The binder covers a surface of a TfoX/Sxy family protein from Chitinophaga that is built mostly from strands and loops, where methionines and aromatic side chains lie among lysines and arginines.

Target sequence: MSSLSLTDRLRQLLAGIPGIEEKKMFGRTAFKLDGKLCITAGGGKLMCRIDPAMHAAYLQEEGCSEMLMRSKPVKGYIYVDEAVMPTKKTLERWVNLSIAFTRTVKK

The binder is a nanobody (VHH), numbered sequentially along its chain and not by an antibody scheme.

Starting sequence: QVQLVESGGGLVQAGGTLKLSCAASGSTSNIAGMAWYRQAPGKQRELVASIIGGVNIYYADSVKGRFTISKDNAENTLYLRMNSLKPEDTAVYYCKALSLTRYNDDEYWGQGTQVTVSS

Every structure and outcome described here is computed, and none comes from a measurement. Each mutant is made from the working design, meaning the best so far, and is compared with it. At first this is the starting nanobody, which the model cannot place reliably on the target.

## Mutant 1: S50V + L100A

S50V + L100A is a predicted loss. The binder trades a hydroxyl for a branched hydrophobic group in CDR2 and shortens a leucine in CDR3. Neither version has a dependable position on the target, so contacts cannot explain the result.

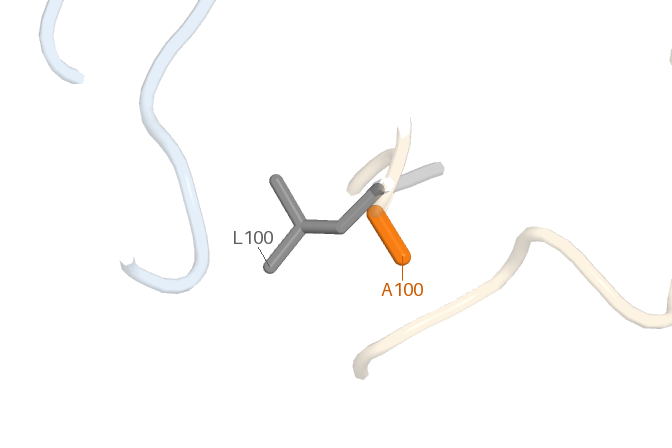
L100A, with the old binder laid onto the new pose and no target residue near enough to draw; close-ups show the old side chain in gray, the new in orange and target residues in blue. These views use one predicted model apiece and draw its polar contacts as dashes; the discussion ignores those that don't recur across predictions.

## Mutant 2: T28D + S29M + L100Y

T28D + S29M + L100Y is predicted to impair binding. CDR1 receives an acid and a methionine, and CDR3 an aromatic ring. The binding mode stays uncertain, and the three effects cannot be separated.

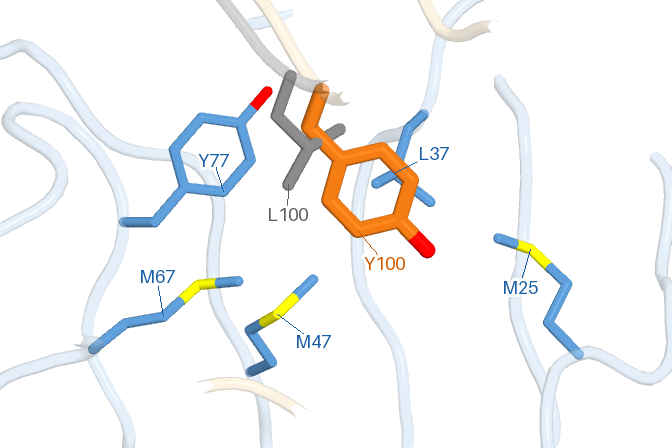
L100Y with target M25, L37, M47, M67 and Y77.

## Mutant 3: G53R

With G53R the nanobody is less likely to bind, by the model. A long cationic side chain replaces a flexible CDR2 glycine. That could restrict the loop or sit poorly with a basic surface, but there is no trustworthy complex in which to check either idea.

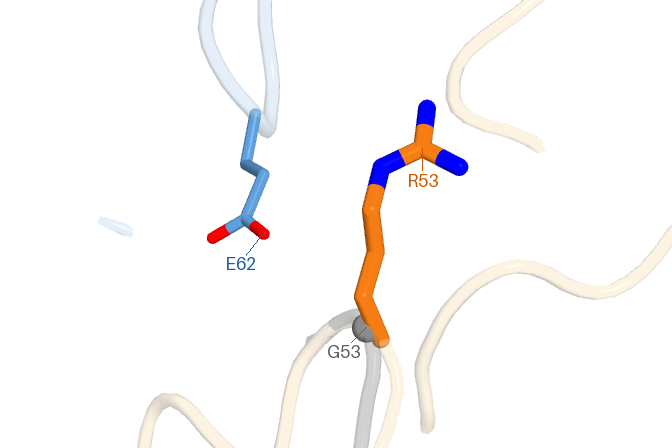
G53R with target E62, the old binder laid onto the new pose.

## Mutant 4: S50M + N56I

S50M + N56I is predicted to be damaging. Two small polar CDR2 residues become hydrophobic, yet the extra nonpolar surface does not settle the binder on the target.

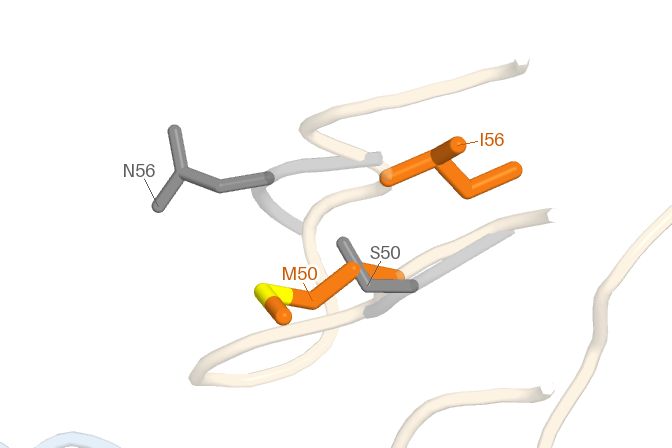
S50M + N56I, with the old binder laid onto the new pose and no target residue within drawing range.

## Mutant 5: A32I

A32I is predicted to be tolerated, with essentially no change. The bulkier CDR1 side chain leaves the placement as uncertain as before, and it is not carried forward.

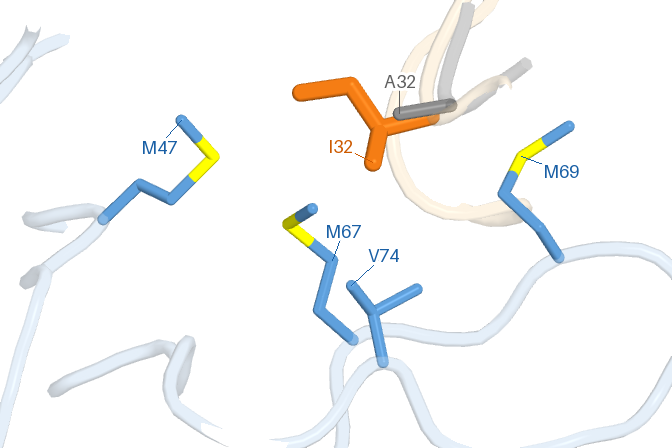
A32I with target M47, M67, M69 and V74.

## Mutant 6: S29E + N30V + G53L

S29E + N30V + G53L brings a predicted loss, again without reliable contacts. Both mutants that replace binder G53 fare worse, although here the acid and valine added to CDR1 could equally be responsible.

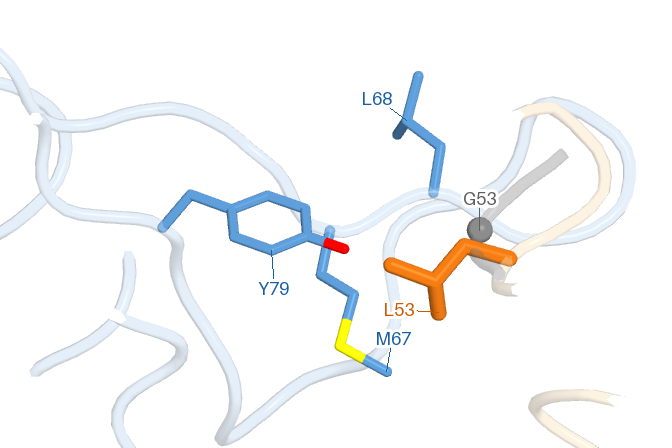
G53L with target M67, L68 and Y79.

## Mutant 7: L100M + R102G

L100M + R102G is predicted to impair binding. CDR3 loses a positive charge and gains flexibility in both side chain and backbone. With the complex unresolved, the cause remains open.

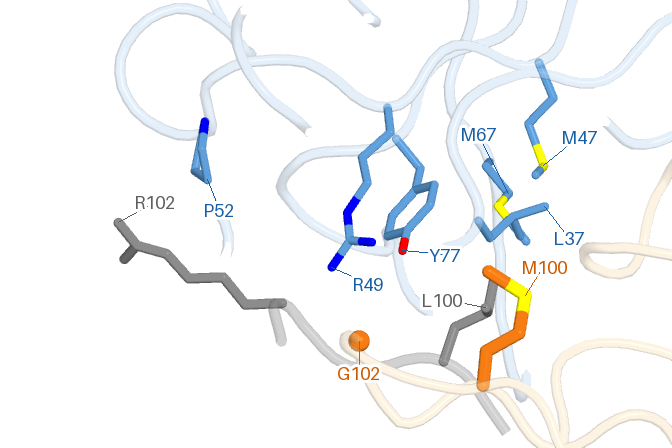
L100M + R102G with target L37, M47, R49, P52, M67 and Y77.

## Mutant 8: G33S

G33S makes the nanobody less likely to bind, by the model. A small polar side chain replaces a CDR1 glycine, but what it would meet on the target cannot be established.

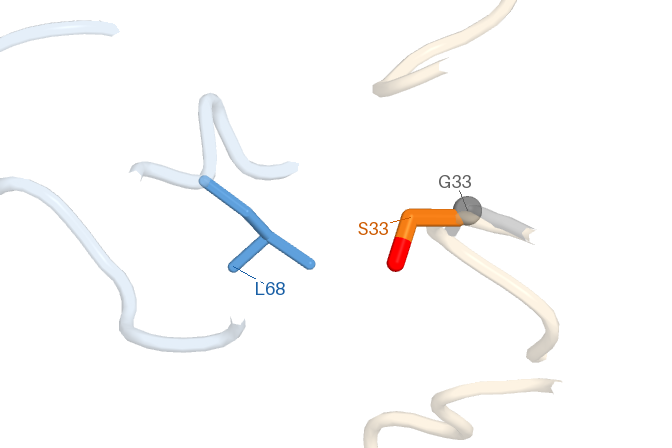
G33S with target L68, the old binder laid onto the new pose.

## Mutant 9: T101W

T101W is predicted to be damaging. Tryptophan often anchors interfaces, but putting it in place of this CDR3 threonine yields no well-defined binding mode.

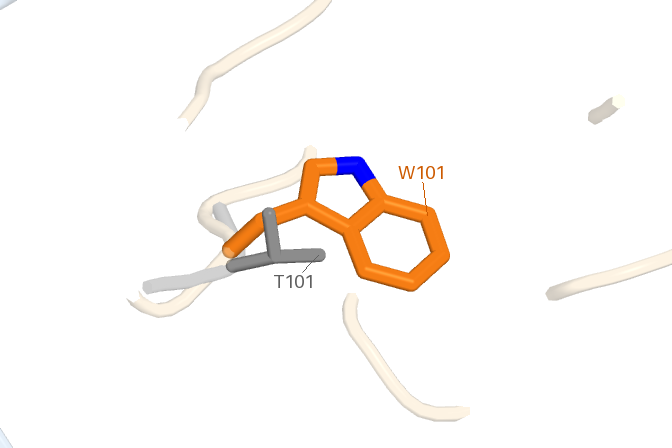
T101W, with no target residue close enough to draw.

## Mutant 10: A35S + Y58L

A35S + Y58L is a predicted loss. It adds a hydroxyl at the end of CDR1 and swaps a CDR2 aromatic for an aliphatic side chain. No dependable contacts account for this, and the starting sequence remains the working design.

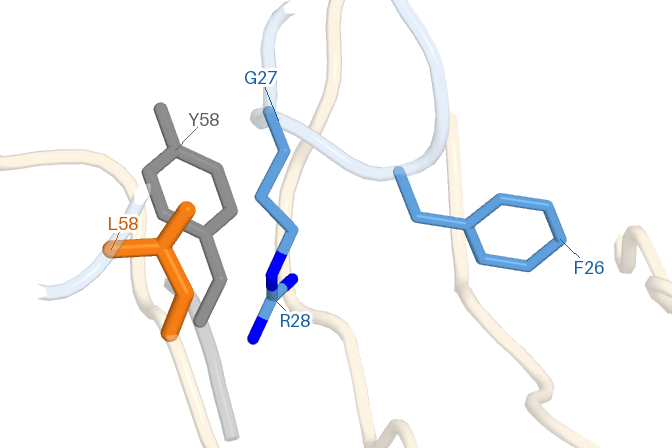
Y58L with target F26, G27 and R28.

## Mutant 11: N56E

N56E is a large predicted gain. With asparagine at this CDR2 position the binder has no settled placement; with glutamate it has one, in which E56 lies against target R28 and forms a salt bridge with it.

Glutamate adds both a negative charge and reach, so pairing with this strand arginine plausibly fixes the binder's orientation. The isoleucine tried here alongside S50M could offer no such pairing. As a lone substitution, N56E takes the credit, and it enters the working design.

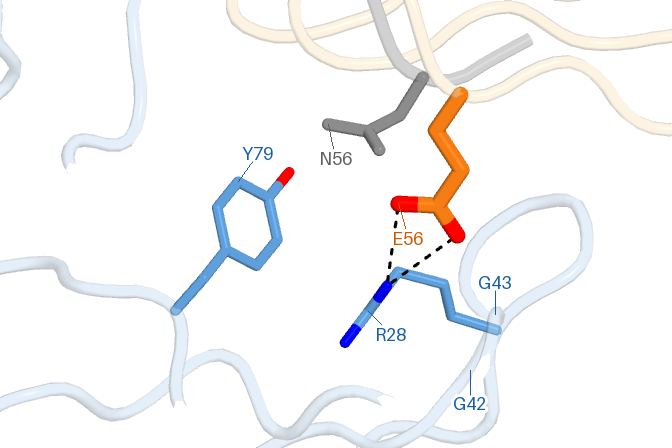
N56E with target R28, G42, G43 and Y79.

## Mutant 12: Y103D

Y103D is predicted to improve binding and is kept. Both the old tyrosine and the new aspartate in CDR3 only graze target R49, V105 and K106, so direct contacts do not explain the gain. Two of those neighbours are basic, and an acid may suit their charge even without a salt bridge.

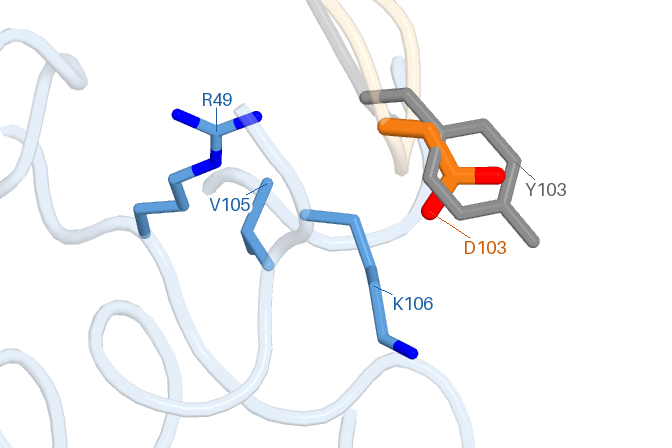
Y103D with target R49, V105 and K106.

## Mutant 13: Y58N + R102P

Y58N + R102P is predicted to be advantageous, and both substitutions are carried forward. In CDR2, N58 keeps the tyrosine's contact with target G27 and adds a hydrogen bond to the backbone of target F26. A short amide is well suited to exposed loop backbone. In CDR3, P102 retains the arginine's backbone hydrogen bond to target R49 and its contact with target P52, while exchanging target F101 for K75. Proline may stiffen the loop, and it removes a positive charge from a basic neighbourhood.

Elsewhere, binder T28 gains a backbone hydrogen bond to target R70, binder A32 meets target V74, and binder S50 hydrogen-bonds to the target F26 backbone. Framework Y37 and L47 lose their packing against that phenylalanine. This mutant alone cannot divide the credit between its substitutions.

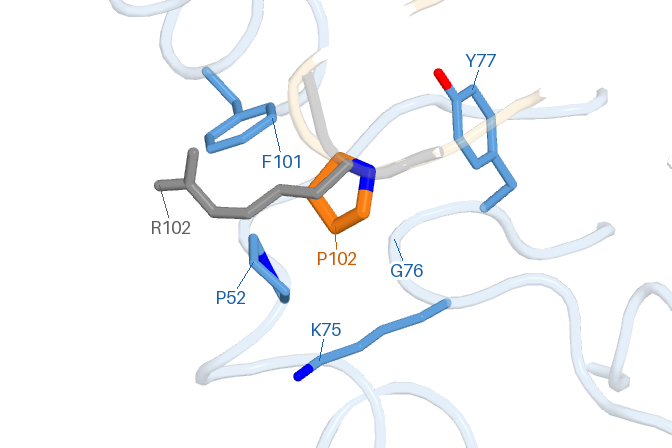
R102P with target P52, K75, G76, Y77 and F101.

## Mutant 14: G33M + S50A + I52L

G33M + S50A + I52L is a predicted gain and becomes the working design. Where binder G33 only brushes target F26 and M69, M33 rests against target F26, M47 and M67, a hydrophobic group that suits a flexible nonpolar chain. Binder A50 gives up the serine's hydrogen bond but stays against target F26. Binder L52 keeps the isoleucine's contacts with target F26 and R28 and loses M67.

Around them, framework Y37 now hydrogen-bonds to the target F26 backbone, framework L47 regains contact with F26, and binder E107 forms a salt bridge with target K32. Binder T28 loses its bond to target R70, and binder E56 loses its packing against target R28 while keeping the salt bridge. A better overall fit around F26 is a reasonable inference, but no single substitution can claim it.

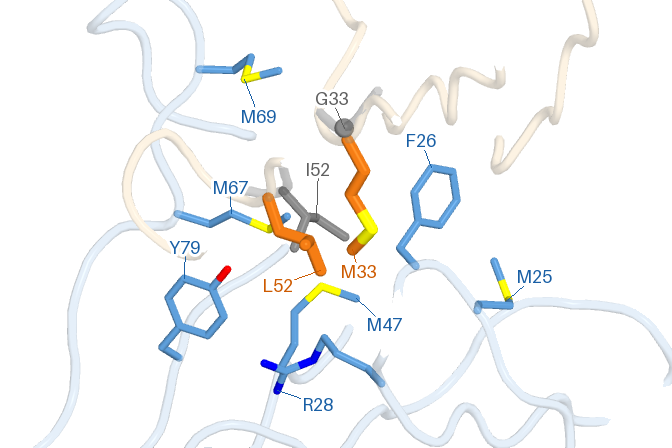
I52L + G33M with target M25, F26, R28, M47, M67, M69 and Y79.

## Mutant 15: A32F + M33L

A32F + M33L is predicted to be severely damaging. Binder F32 adds target M67 to the alanine's contact with V74, while binder L33 keeps target F26 but loses the methionine's contacts with M47 and M67.

The disturbance spreads beyond CDR1. Binder G54 loses its backbone pairing with target L68, binder Y37 its hydrogen bond to target F26, and binder L52 its contact with target R28. A new backbone bond from binder G53 to target R70 does not compensate. The large ring may shift CDR2 along the target loop, though its effect is not isolated.

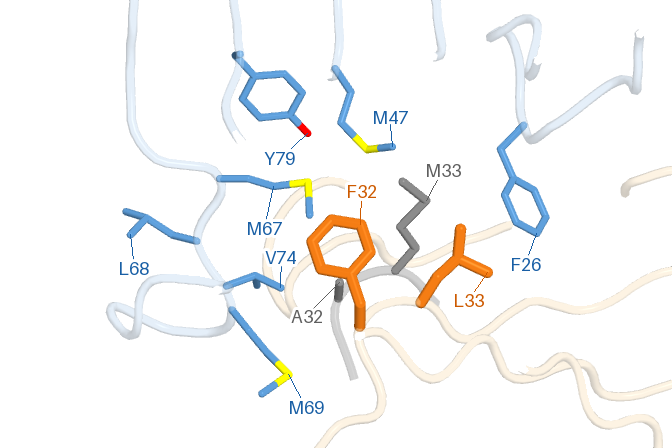
A32F + M33L with target F26, M47, M67, L68, M69, V74 and Y79.

## Mutant 16: S29L + A32L

With S29L + A32L the nanobody is far less likely to bind, by the model. Binder S29 has no consistent partner, and L29 only skims target M69. Binder L32 lies against target M67 in place of V74. Meanwhile binder M33 loses target M67, framework K71 loses target M69, and the backbone bond from binder G54 to target L68 disappears again.

This mutant and the previous one share a larger residue 32 reaching M67 and the same broken bond, which suggests crowding in this binding mode. Both carry a second substitution, however. The tolerance of A32I comes from a background with no settled fit to disturb.

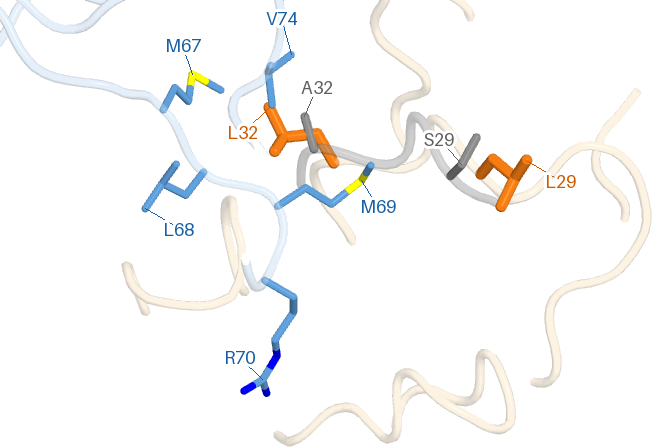
A32L + S29L with target M67, L68, M69, R70 and V74.

## Mutant 17: M33A

M33A is predicted to be tolerated, with no clear change, so the working design keeps methionine. Alanine still touches target F26 but gives up M47 and M67, while binder E107 gains contact with target M25. The methionine's long reach therefore appears dispensable. This cautions against attributing the gain in mutant 14, or the losses in mutants 15 and 16, to those particular contacts.

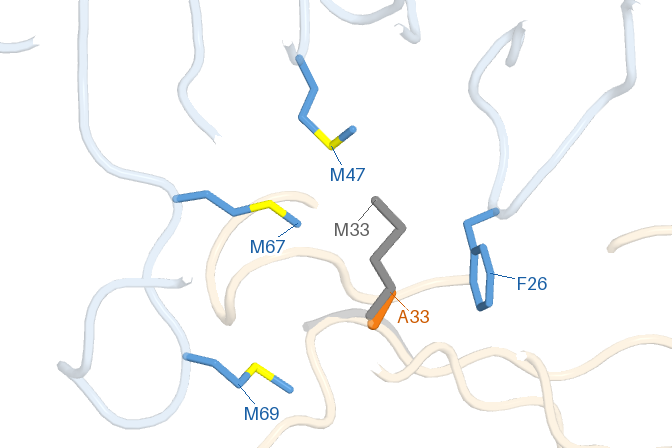
M33A with target F26, M47, M67 and M69.

## Mutant 18: N58Y

The reversion N58Y is predicted to impair binding and is not kept. Tyrosine still lies against target G27 but lacks the asparagine's hydrogen bond to the target F26 backbone. Binder T28 recovers its backbone bond to target R70, which does not make up the difference. This single substitution shows that the model prefers N58 in its own right, probably for that hydrogen bond.

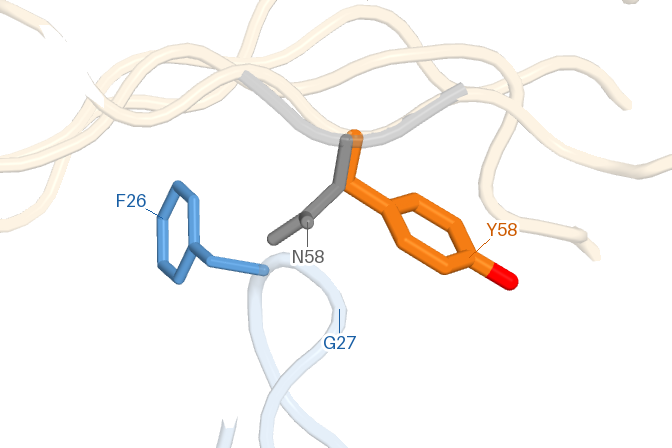
N58Y with target F26 and G27.

## Mutant 19: T101E

T101E leaves predicted binding about the same, and threonine stays. Either CDR3 residue hydrogen-bonds to target Y77 through its own backbone, which may be why the swap matters little. Added negative charge is thus no automatic benefit. Nor is every side chain necessarily acceptable here, given the predicted loss with T101W in the starting nanobody.

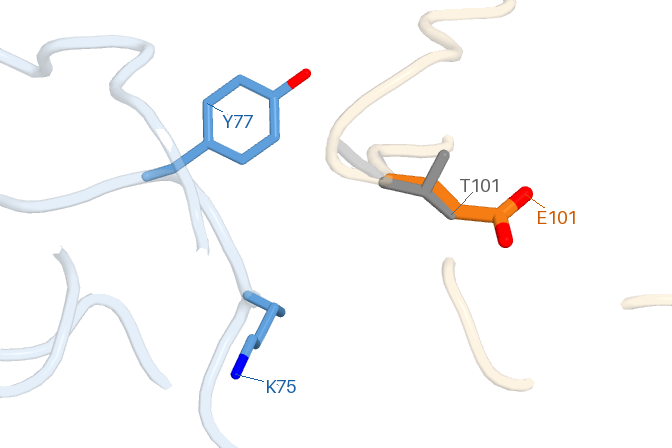
T101E with target K75 and Y77.

## The final design

The best design overall is mutant 14, carrying G33M + S50A + I52L + N56E + Y58N + R102P + Y103D. By the model it is far more likely to bind than the start, and its interface is predicted with confidence.

Final sequence: QVQLVESGGGLVQAGGTLKLSCAASGSTSNIAMMAWYRQAPGKQRELVAAILGGVEINYADSVKGRFTISKDNAENTLYLRMNSLKPEDTAVYYCKALSLTPDNDDEYWGQGTQVTVSS

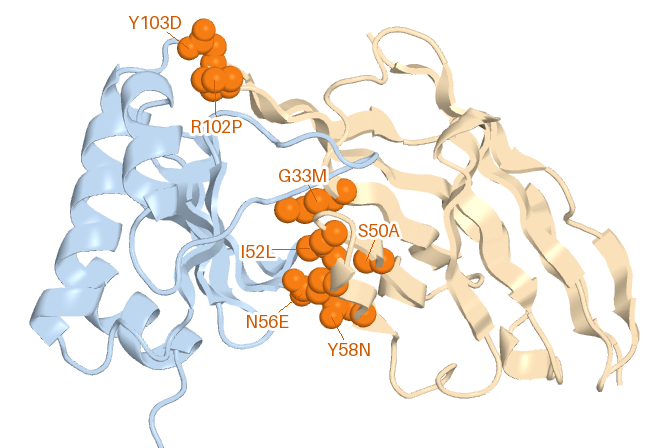
The whole final complex, with the target in pale blue, the binder in pale orange and the side chains that differ from the start as orange spheres.

## What this target wants from a binder

The predictions favor a largely nonpolar enclosure for target F26, supplied here by binder M33, A35, L47, A50, L52, K96 and L98. Position 33 can be methionine or alanine. The backbone of F26 takes hydrogen bonds from binder Y37 and N58, with asparagine preferred over tyrosine at 58.

They also favor acids placed at particular basic sites. Glutamate at binder 56, opposite target R28, has the strongest support, followed by aspartate at binder 103 near target R49 and K106. Binder D105 and E107 form salt bridges with target R49 and K32 respectively, although neither is tested by substitution. In the rest of CDR3, L100 covers target V74 and Y77, and the backbones of residues 101 and 102 bond to target Y77 and R49. Proline at 102 is supported only as part of a pair.

Along the target loop from M67 to R70, the predictions favor small binder residues: alanine at 32, and glycines at 53 and 54, whose backbones pair with target L68. The main thing to avoid is bulk at binder 32, which accompanies both of the largest predicted losses. Replacing binder G53 or L100 also looks unpromising, on weaker evidence from mutants with no reliable placement, most of which carry other substitutions.